Fitting a nanobody to a phage baseplate plug protein

A protein surface that mixes hydrophobic strands, an acidic helix and polar loops poses a chemical problem: a binder must cover the nonpolar groups while leaving the charged and polar ones with partners or with water. Here that surface belongs to a phage baseplate plug family protein from Succinivibrio sp., and the binder is a nanobody. All structures and changes in binding are computed, not measured.

Target sequence: MVELSLINTPNQEFNAILNDQNCTIQVRFLGDNAYFSLWVDDDPIVQNVIMLPKEKILLYQSNFSGNFFIVDSTSPADNQSKPNYEELETRFKLYYLTDEEMQEIETD

Starting nanobody: QVQLVESGGGLVQAGGSLRLSCAASGIISTILSMGWYRQAPGKERELVAGINIRTGIAYYADSVKGRFTISRDNAKNTVYLQMNSLKPEDTAVYYCAAENIGSNRYAYWGQGTQVTVSS

Predicted structure:
Amino acid sequence: MVELSLINTPNQEFNAILNDQNCTIQVRFLGDNAYFSLWVDDDPIVQNVIMLPKEKILLYQSNFSGNFFIVDSTSPADNQSKPNYEELETRFKLYYLTDEEMQEIETD
Amino acid sequence: QVQLVESGGGLVQAGGSLRLSCAASGIISTILSMGWYRQAPGKERELVAGINIRTGIAYYADSVKGRFTISRDNAKNTVYLQMNSLKPEDTAVYYCAAENIGSNRYAYWGQGTQVTVSS
């Protein structure tokens, strides 16, 4: 699985190539919640999906291969805090998983 | 598809030290954290310490802060719990645990190792 580097800001957008998919990723805070948006080759896949810790971000079938998780690296699975933007560089980590890796965590 | 094997438990006098080891094997590519829980007779299993194996960030129960240290050796897929200044209330079965990134709880558990601290 691949870590996507975030910076400590309430709004950011960056590009990544994930399994040969040309992604544009936005992480945006509205109030106390982080929201995720994804484009592939400028086509929208999802917009403004709430980022909940240790939950897959892409909830519905799409043409996108893989999925994303945000995690609180300072706490166990049953005591995760929701992300804040002041700690995105250190505490809260965004990961991309391939479809194969998604199968590993689901069929375990 | 993850196996966890603990070692290093035993009997020790109060004020003494023990070091626990937990080796992970199998399909570990999506494992995010490893750690230790303990259960004394008649009590619920409680978190002792954990470590994010990706970042190296450790977290501890308040009752063990300053006395216990968790560390990792990613080359051996092993975590260690150094337990210093042991107290009789630390007496429990200690379980190694691991969680994958998509789990809302620790999904993999070792068989447990007994730690007994005599007064």

Numbering is sequential along each chain and follows no antibody scheme. Of the nanobody's binding loops, CDR1 meets the target helix bearing Glu101, Glu104 and Ile105, and CDR2 follows the target loop from Ser73 to Pro76. CDR3 reaches target Lys54 and the strand residues Phe69, Val71, Tyr95 and Leu97. Each mutant is made from the working design, initially the starting nanobody, and its mutations are kept only if predicted binding improves.

Changing binder Thr30 to Ala and Thr55 to Ser is predicted to leave an equally good binder. Ala30 only grazes target Glu101 and Ile105, where threonine rested, and Ser55 keeps target Lys93 but loses Ser73. A new hydrogen bond from binder Asn52 to target Tyr95 may offset the reduced packing.

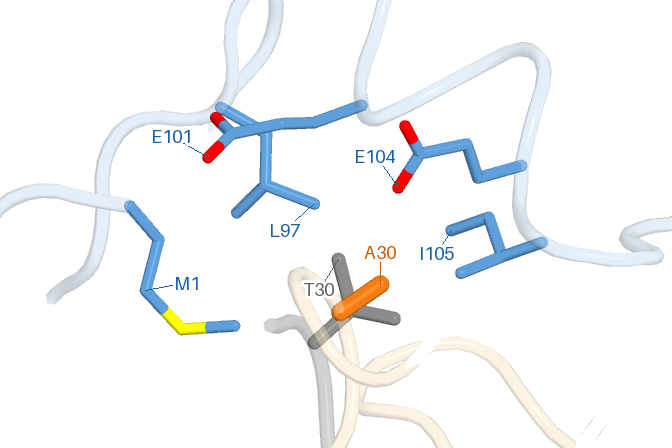
Thr30 to Ala near target Glu101, Glu104 and Ile105, with the old side chain gray, the new one orange and target residues blue. Throughout, dashed lines are the polar contacts of just the one model drawn; only those that persist from model to model count as bonds in the text.

In silico, Ile27 to Leu with Ser29 to Arg, both in CDR1, should not alter affinity. Arginine replaces the serine's hydrogen bond to target Glu104 with a salt bridge, while Leu27 retains little contact with that glutamate. Pairing charges carries a cost in lost hydration, which may cancel the benefit.

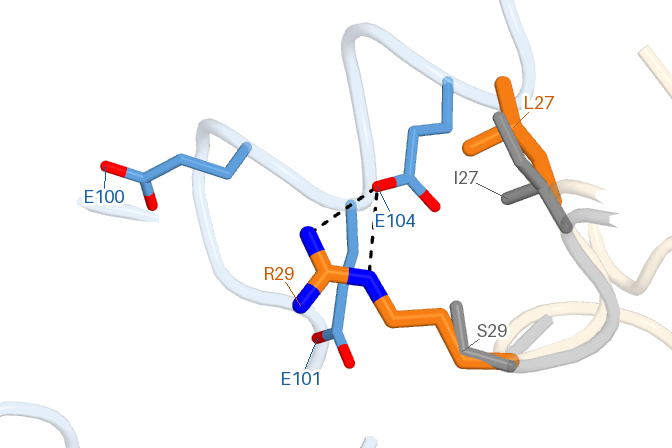
Ser29 to Arg and Ile27 to Leu beside target Glu100, Glu101 and Glu104.

Predicted binding for the mutant with Ile27 to Thr and, in CDR3, Asn100 to Trp seems weaker than for the working design. Thr27 leaves target Glu104. Tryptophan keeps the asparagine's contacts and reaches target Asp108, but binder Tyr108 stops packing there and the bonds to target Lys54 rearrange. The large ring may disturb CDR3, although either mutation could be responsible.

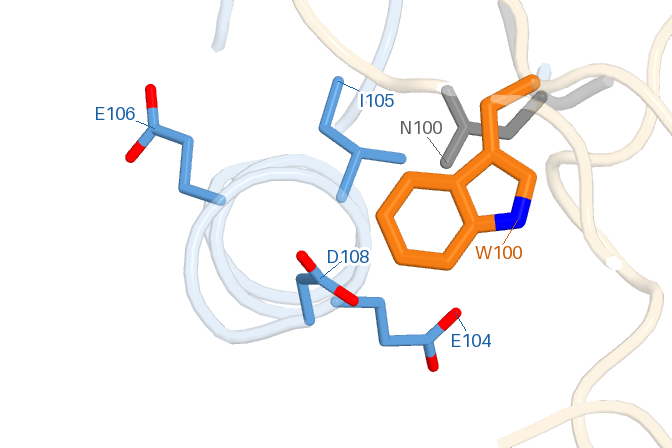
Asn100 to Trp with target Glu104, Ile105 and Asp108.

Modelled binding after Ile27 to Tyr alone remains comparable. Tyrosine lies against target Glu104 as isoleucine did, though binder Ser29 loses its hydrogen bond there. Binder Glu99 and Ile101 lose their bonds to target Lys54 while Ser103 gains one between backbones, so this polar network appears to tolerate some rearrangement.

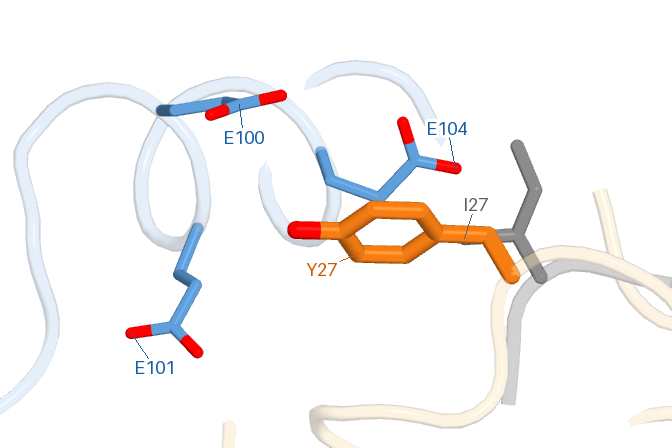
Ile27 to Tyr beside target Glu100, Glu101 and Glu104.

Carrying Asn104 to Leu in CDR3, the binder forms a predicted interaction that matches that of the working design. Both side chains merely brush target Ala77 and Asp78, so the added hydrophobic surface probably finds little to cover.

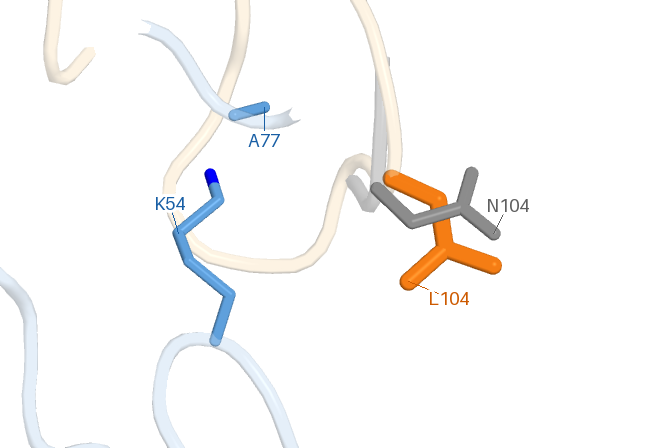
Asn104 to Leu near target Lys54 and Ala77.

Against the working design, the mutant with binder Leu32 to Phe and Tyr108 to Lys ranks lower for predicted binding. Phe32 still covers target Val71 and Tyr95, and lysine exchanges a hydrogen bond with target Asp108 for a salt bridge. However, CDR3 loses contacts with target Lys54 and Ile105. The larger residue at 32 may displace that loop, but its effect is not isolated.

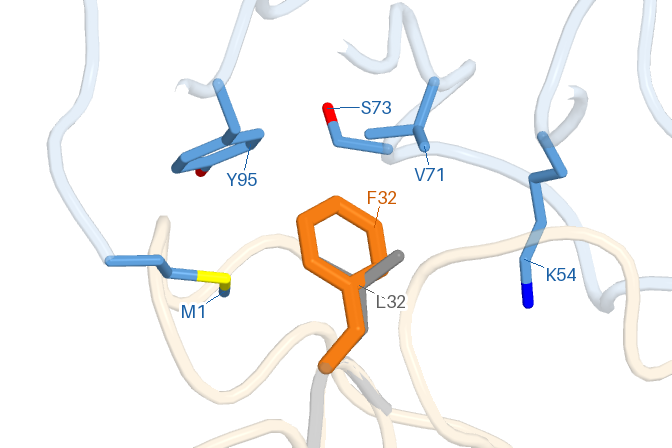
Leu32 to Phe with target Lys54, Val71 and Tyr95.

Changing binder Ala58 to Thr and Gly102 to Ile is expected to leave a weaker binder. Position 58 has no lasting contact in either form. Ile102 settles against target Phe69 and Ile105, which glycine hardly reached, but its CDR3 neighbours Ile101 and Ser103 lose their backbone hydrogen bonds to target Lys54. Glycine may permit a loop shape that a branched residue resists.

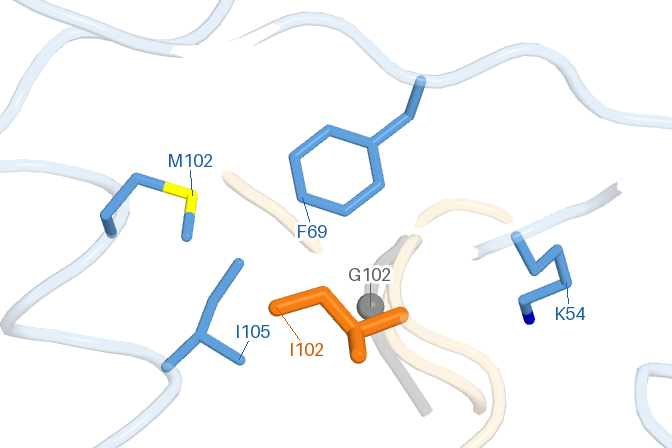
Gly102 to Ile among target Lys54, Phe69, Met102 and Ile105.

By calculation, binder Asn100 to Ser should lower affinity. The backbone hydrogen bond to target Lys54 survives, but the shorter side chain no longer reaches target Ile105, and binder Tyr108 loses its packing against target Asp108. Asparagine's size and shape seem to suit this spot.

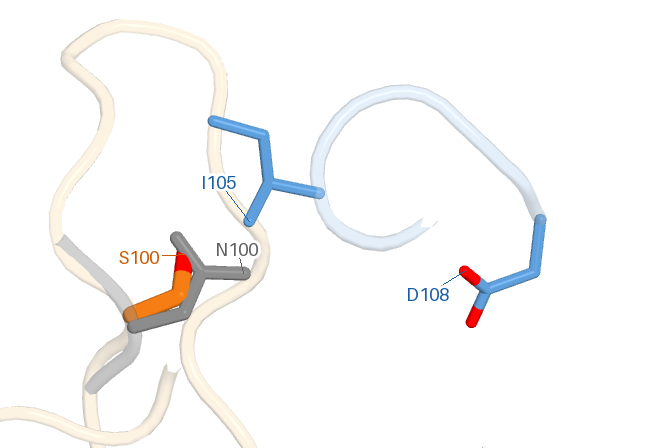
Asn100 to Ser near target Ile105 and Asp108.

With Thr30 to Tyr and Leu32 to Tyr in CDR1, computed binding strength is far lower than for the working design. Both rings keep the earlier partners, and Tyr30 adds a hydrogen bond to target Glu104. Yet binder Ile27 and Ser29 lose that glutamate, and binder Asn52 loses target Ser73. Crowding is a plausible cause, consistent with the earlier mutant bearing a ring at 32.

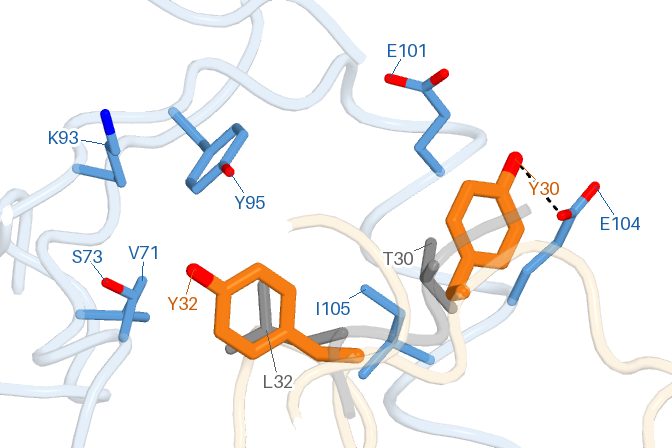
Thr30 to Tyr and Leu32 to Tyr with target Val71, Tyr95, Glu101 and Glu104.

Predicted binding after Asn52 to Asp and Ile57 to His in CDR2 improves. Aspartate rests on target Ser73 as asparagine did. Histidine keeps the isoleucine's contact with target Thr74 and turns simple packing against Ser73 into a hydrogen bond. A polar ring plausibly suits these hydroxyl groups, although the aspartate's charge may also contribute. Both mutations enter the working design.

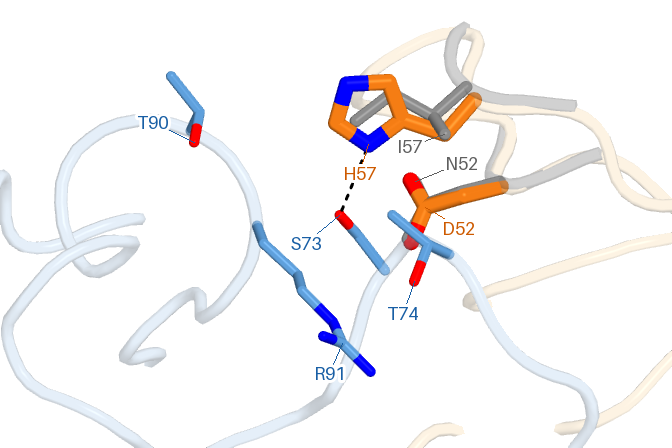
Ile57 to His and Asn52 to Asp beside target Ser73 and Thr74.

Carrying Thr55 to Val, the binder forms a modelled interaction as strong as that of the new working design. Valine has nearly the shape of threonine and keeps target Ser73 and Lys93, suggesting that the hydroxyl is dispensable. The salt bridge from binder Glu99 to target Lys54 disappears without evident cost.

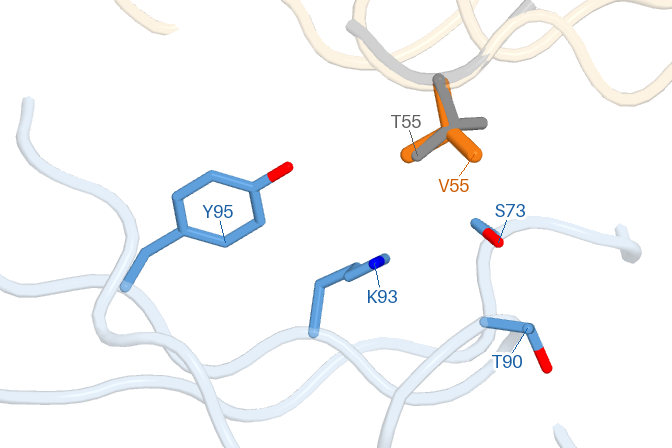
Thr55 to Val with target Ser73, Lys93 and Tyr95.

Compared with the working design, the CDR3 mutant with Asn100 to Ile and Ile101 to Gln ranks far lower for predicted binding. Ile101 had nestled among target Met1, Phe69, Val71, Tyr95, Leu97 and Ile105. Now the nanobody sits differently, with Ile100 disengaged and Gln101 just skimming target Asp42. A polar amide probably suits the hydrophobic patch poorly, though the loss of Asn100 may matter too.

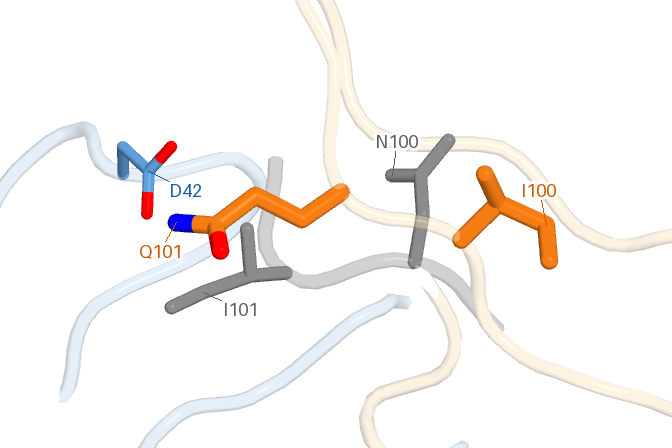
Ile101 to Gln and Asn100 to Ile near target Asp42, with the old binder laid onto the new pose.

Changing binder Asp52 to Glu and Ile101 to Arg is predicted to leave a far weaker binder. No reliable placement emerges, so new contacts cannot be assigned. Burying arginine's charge in the hydrophobic patch would be costly, but the longer acid beside target Ser73 could share the blame.

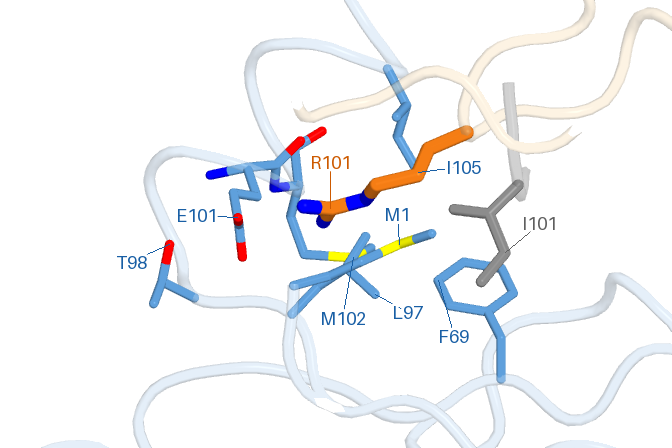
Ile101 to Arg, laid onto the earlier design's pose, among target Met1, Phe69, Leu97 and Ile105.

In silico, Ile101 to Phe with Ser103 to Asp in CDR3 should leave affinity unchanged. Phenylalanine covers the same hydrophobic patch except for target Ile105. Target Lys54 loses its bonds to binder positions 99 and 103 but gains contact with binder Leu32. Keeping the patch covered may make those losses tolerable.

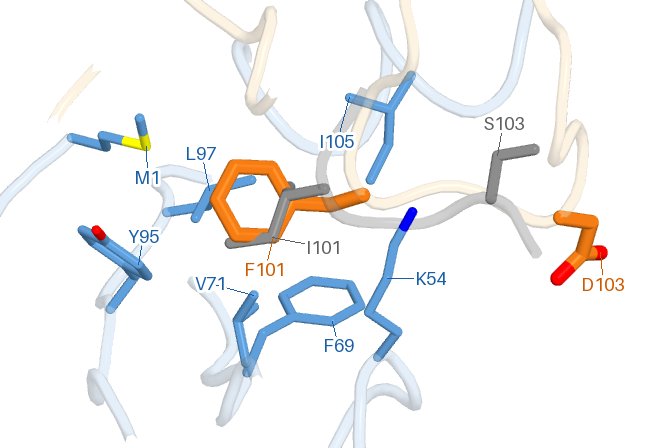
Ile101 to Phe and Ser103 to Asp with target Lys54, Phe69, Val71 and Tyr95.

Predicted binding strength for the CDR2 mutant Tyr59 to Ile is far lower than for the working design. Tyrosine lay along target Thr74, Ser75 and Pro76, whereas isoleucine makes no stable contact. Binder Asp52 and Thr55 also leave target Ser73, and new hydrogen bonds to the target helix do not compensate. The broad ring probably seats CDR2 on the target loop.

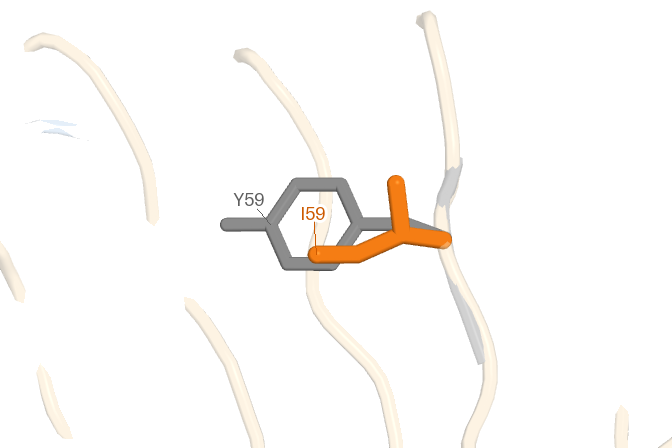
Tyr59 to Ile, with the old binder laid onto the new pose and no target residue close enough to draw.

Computed binding after binder Ile101 to Phe alone remains comparable. The ring again reaches all of the isoleucine's packing partners except target Ile105. This patch appears to accept either an aliphatic or an aromatic hydrophobic side chain.

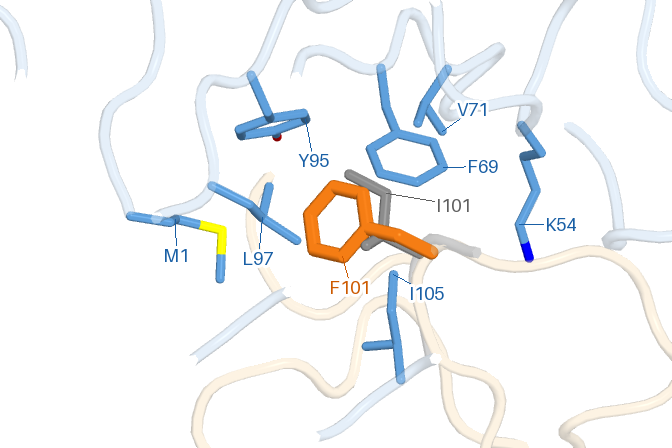
Ile101 to Phe among target Met1, Phe69, Val71, Tyr95 and Leu97.

Carrying Ile28 to His in CDR1, the binder forms a predicted interaction stronger than that of the working design. Isoleucine had no persistent contact, and histidine only grazes target Glu104. Binder Ile27 leaves that glutamate, and Ser29 moves its hydrogen bond from it to target Glu101. CDR1 may sit more favorably, but the contacts do not clearly explain the gain. His28 is carried forward.

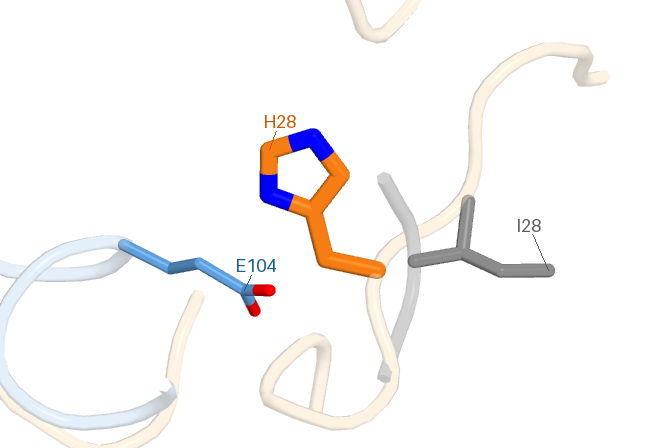
Ile28 to His near target Glu104.

Set against this working design, the mutant with binder Ser33 to Thr and Glu99 to Ala ranks higher for predicted binding. Thr33 comes just within reach of target Ala77. Ala99 gives up the glutamate's packing there and its hydrogen bond to the Ala77 backbone, and binder Tyr106 takes over both roles. Binder Arg54 also gains a hydrogen bond to the backbone of target Met1. Removing the acid may let CDR3 settle, though Thr33 could contribute. Both mutations are kept.

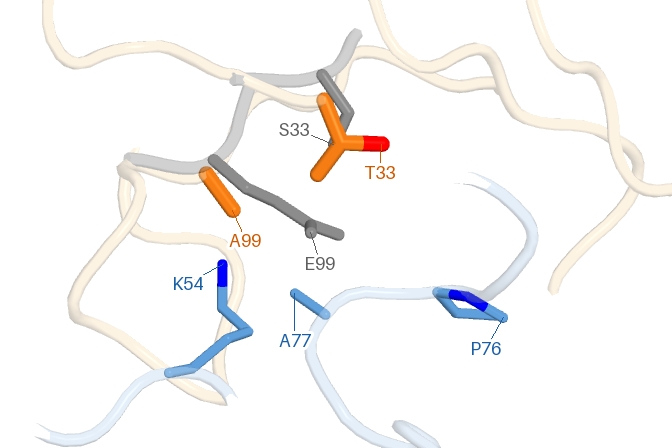
Glu99 to Ala and Ser33 to Thr with target Lys54, Pro76 and Ala77.

Changing Asn104 to Ala and Arg105 to Ala in CDR3 is expected to leave an equally good binder. Position 104 stays at the fringe of the interface, and position 105 loses only glancing contact with target Ala77 and Asp108. Neither side chain appears to contribute much, and the working design stands.

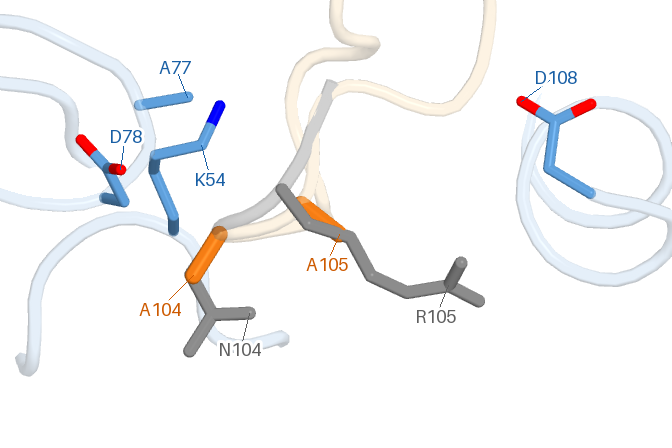
Asn104 to Ala and Arg105 to Ala near target Lys54, Ala77, Asp78 and Asp108.

The best design therefore carries Ile28 to His, Ser33 to Thr, Asn52 to Asp, Ile57 to His and Glu99 to Ala. It is predicted to bind far better than the starting nanobody, through a confidently modelled interface.

Final nanobody: QVQLVESGGGLVQAGGSLRLSCAASGIHSTILTMGWYRQAPGKERELVAGIDIRTGHAYYADSVKGRFTISRDNAKNTVYLQMNSLKPEDTAVYYCAAANIGSNRYAYWGQGTQVTVSS

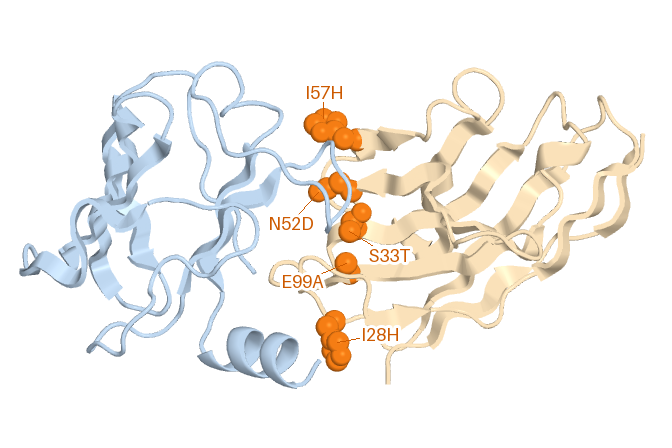
The whole final complex, with the target pale blue, the binder pale orange and side chains that differ from the start as orange spheres.

The predictions favor a binder with a hydrophobic residue at 101, isoleucine or phenylalanine, over the target's strands, and tyrosine at 59 along target Thr74 to Pro76. Around these anchors they favor keeping binder Leu32 against target Val71 and Tyr95, Asn100 against target Ile105, and Gly102 within a CDR3 whose backbone bonds to target Lys54. They also favor the polar pair Asp52 and His57 facing target Ser73, histidine at 28 near the acidic helix, and a small Ala99 together with Thr33, with Tyr106 meeting target Ala77.

The same predictions argue against replacing the ring at binder position 59 with isoleucine or shortening Asn100 to serine. Paired mutations also caution against polar or charged residues at 101, aromatic bulk at 30 and 32, and large side chains at 100 and 102. Binder positions 27, 29, 55, 104 and 105 accept some substitutions without predicted gain, and a new salt bridge to the target's acids is no assurance of better computed binding.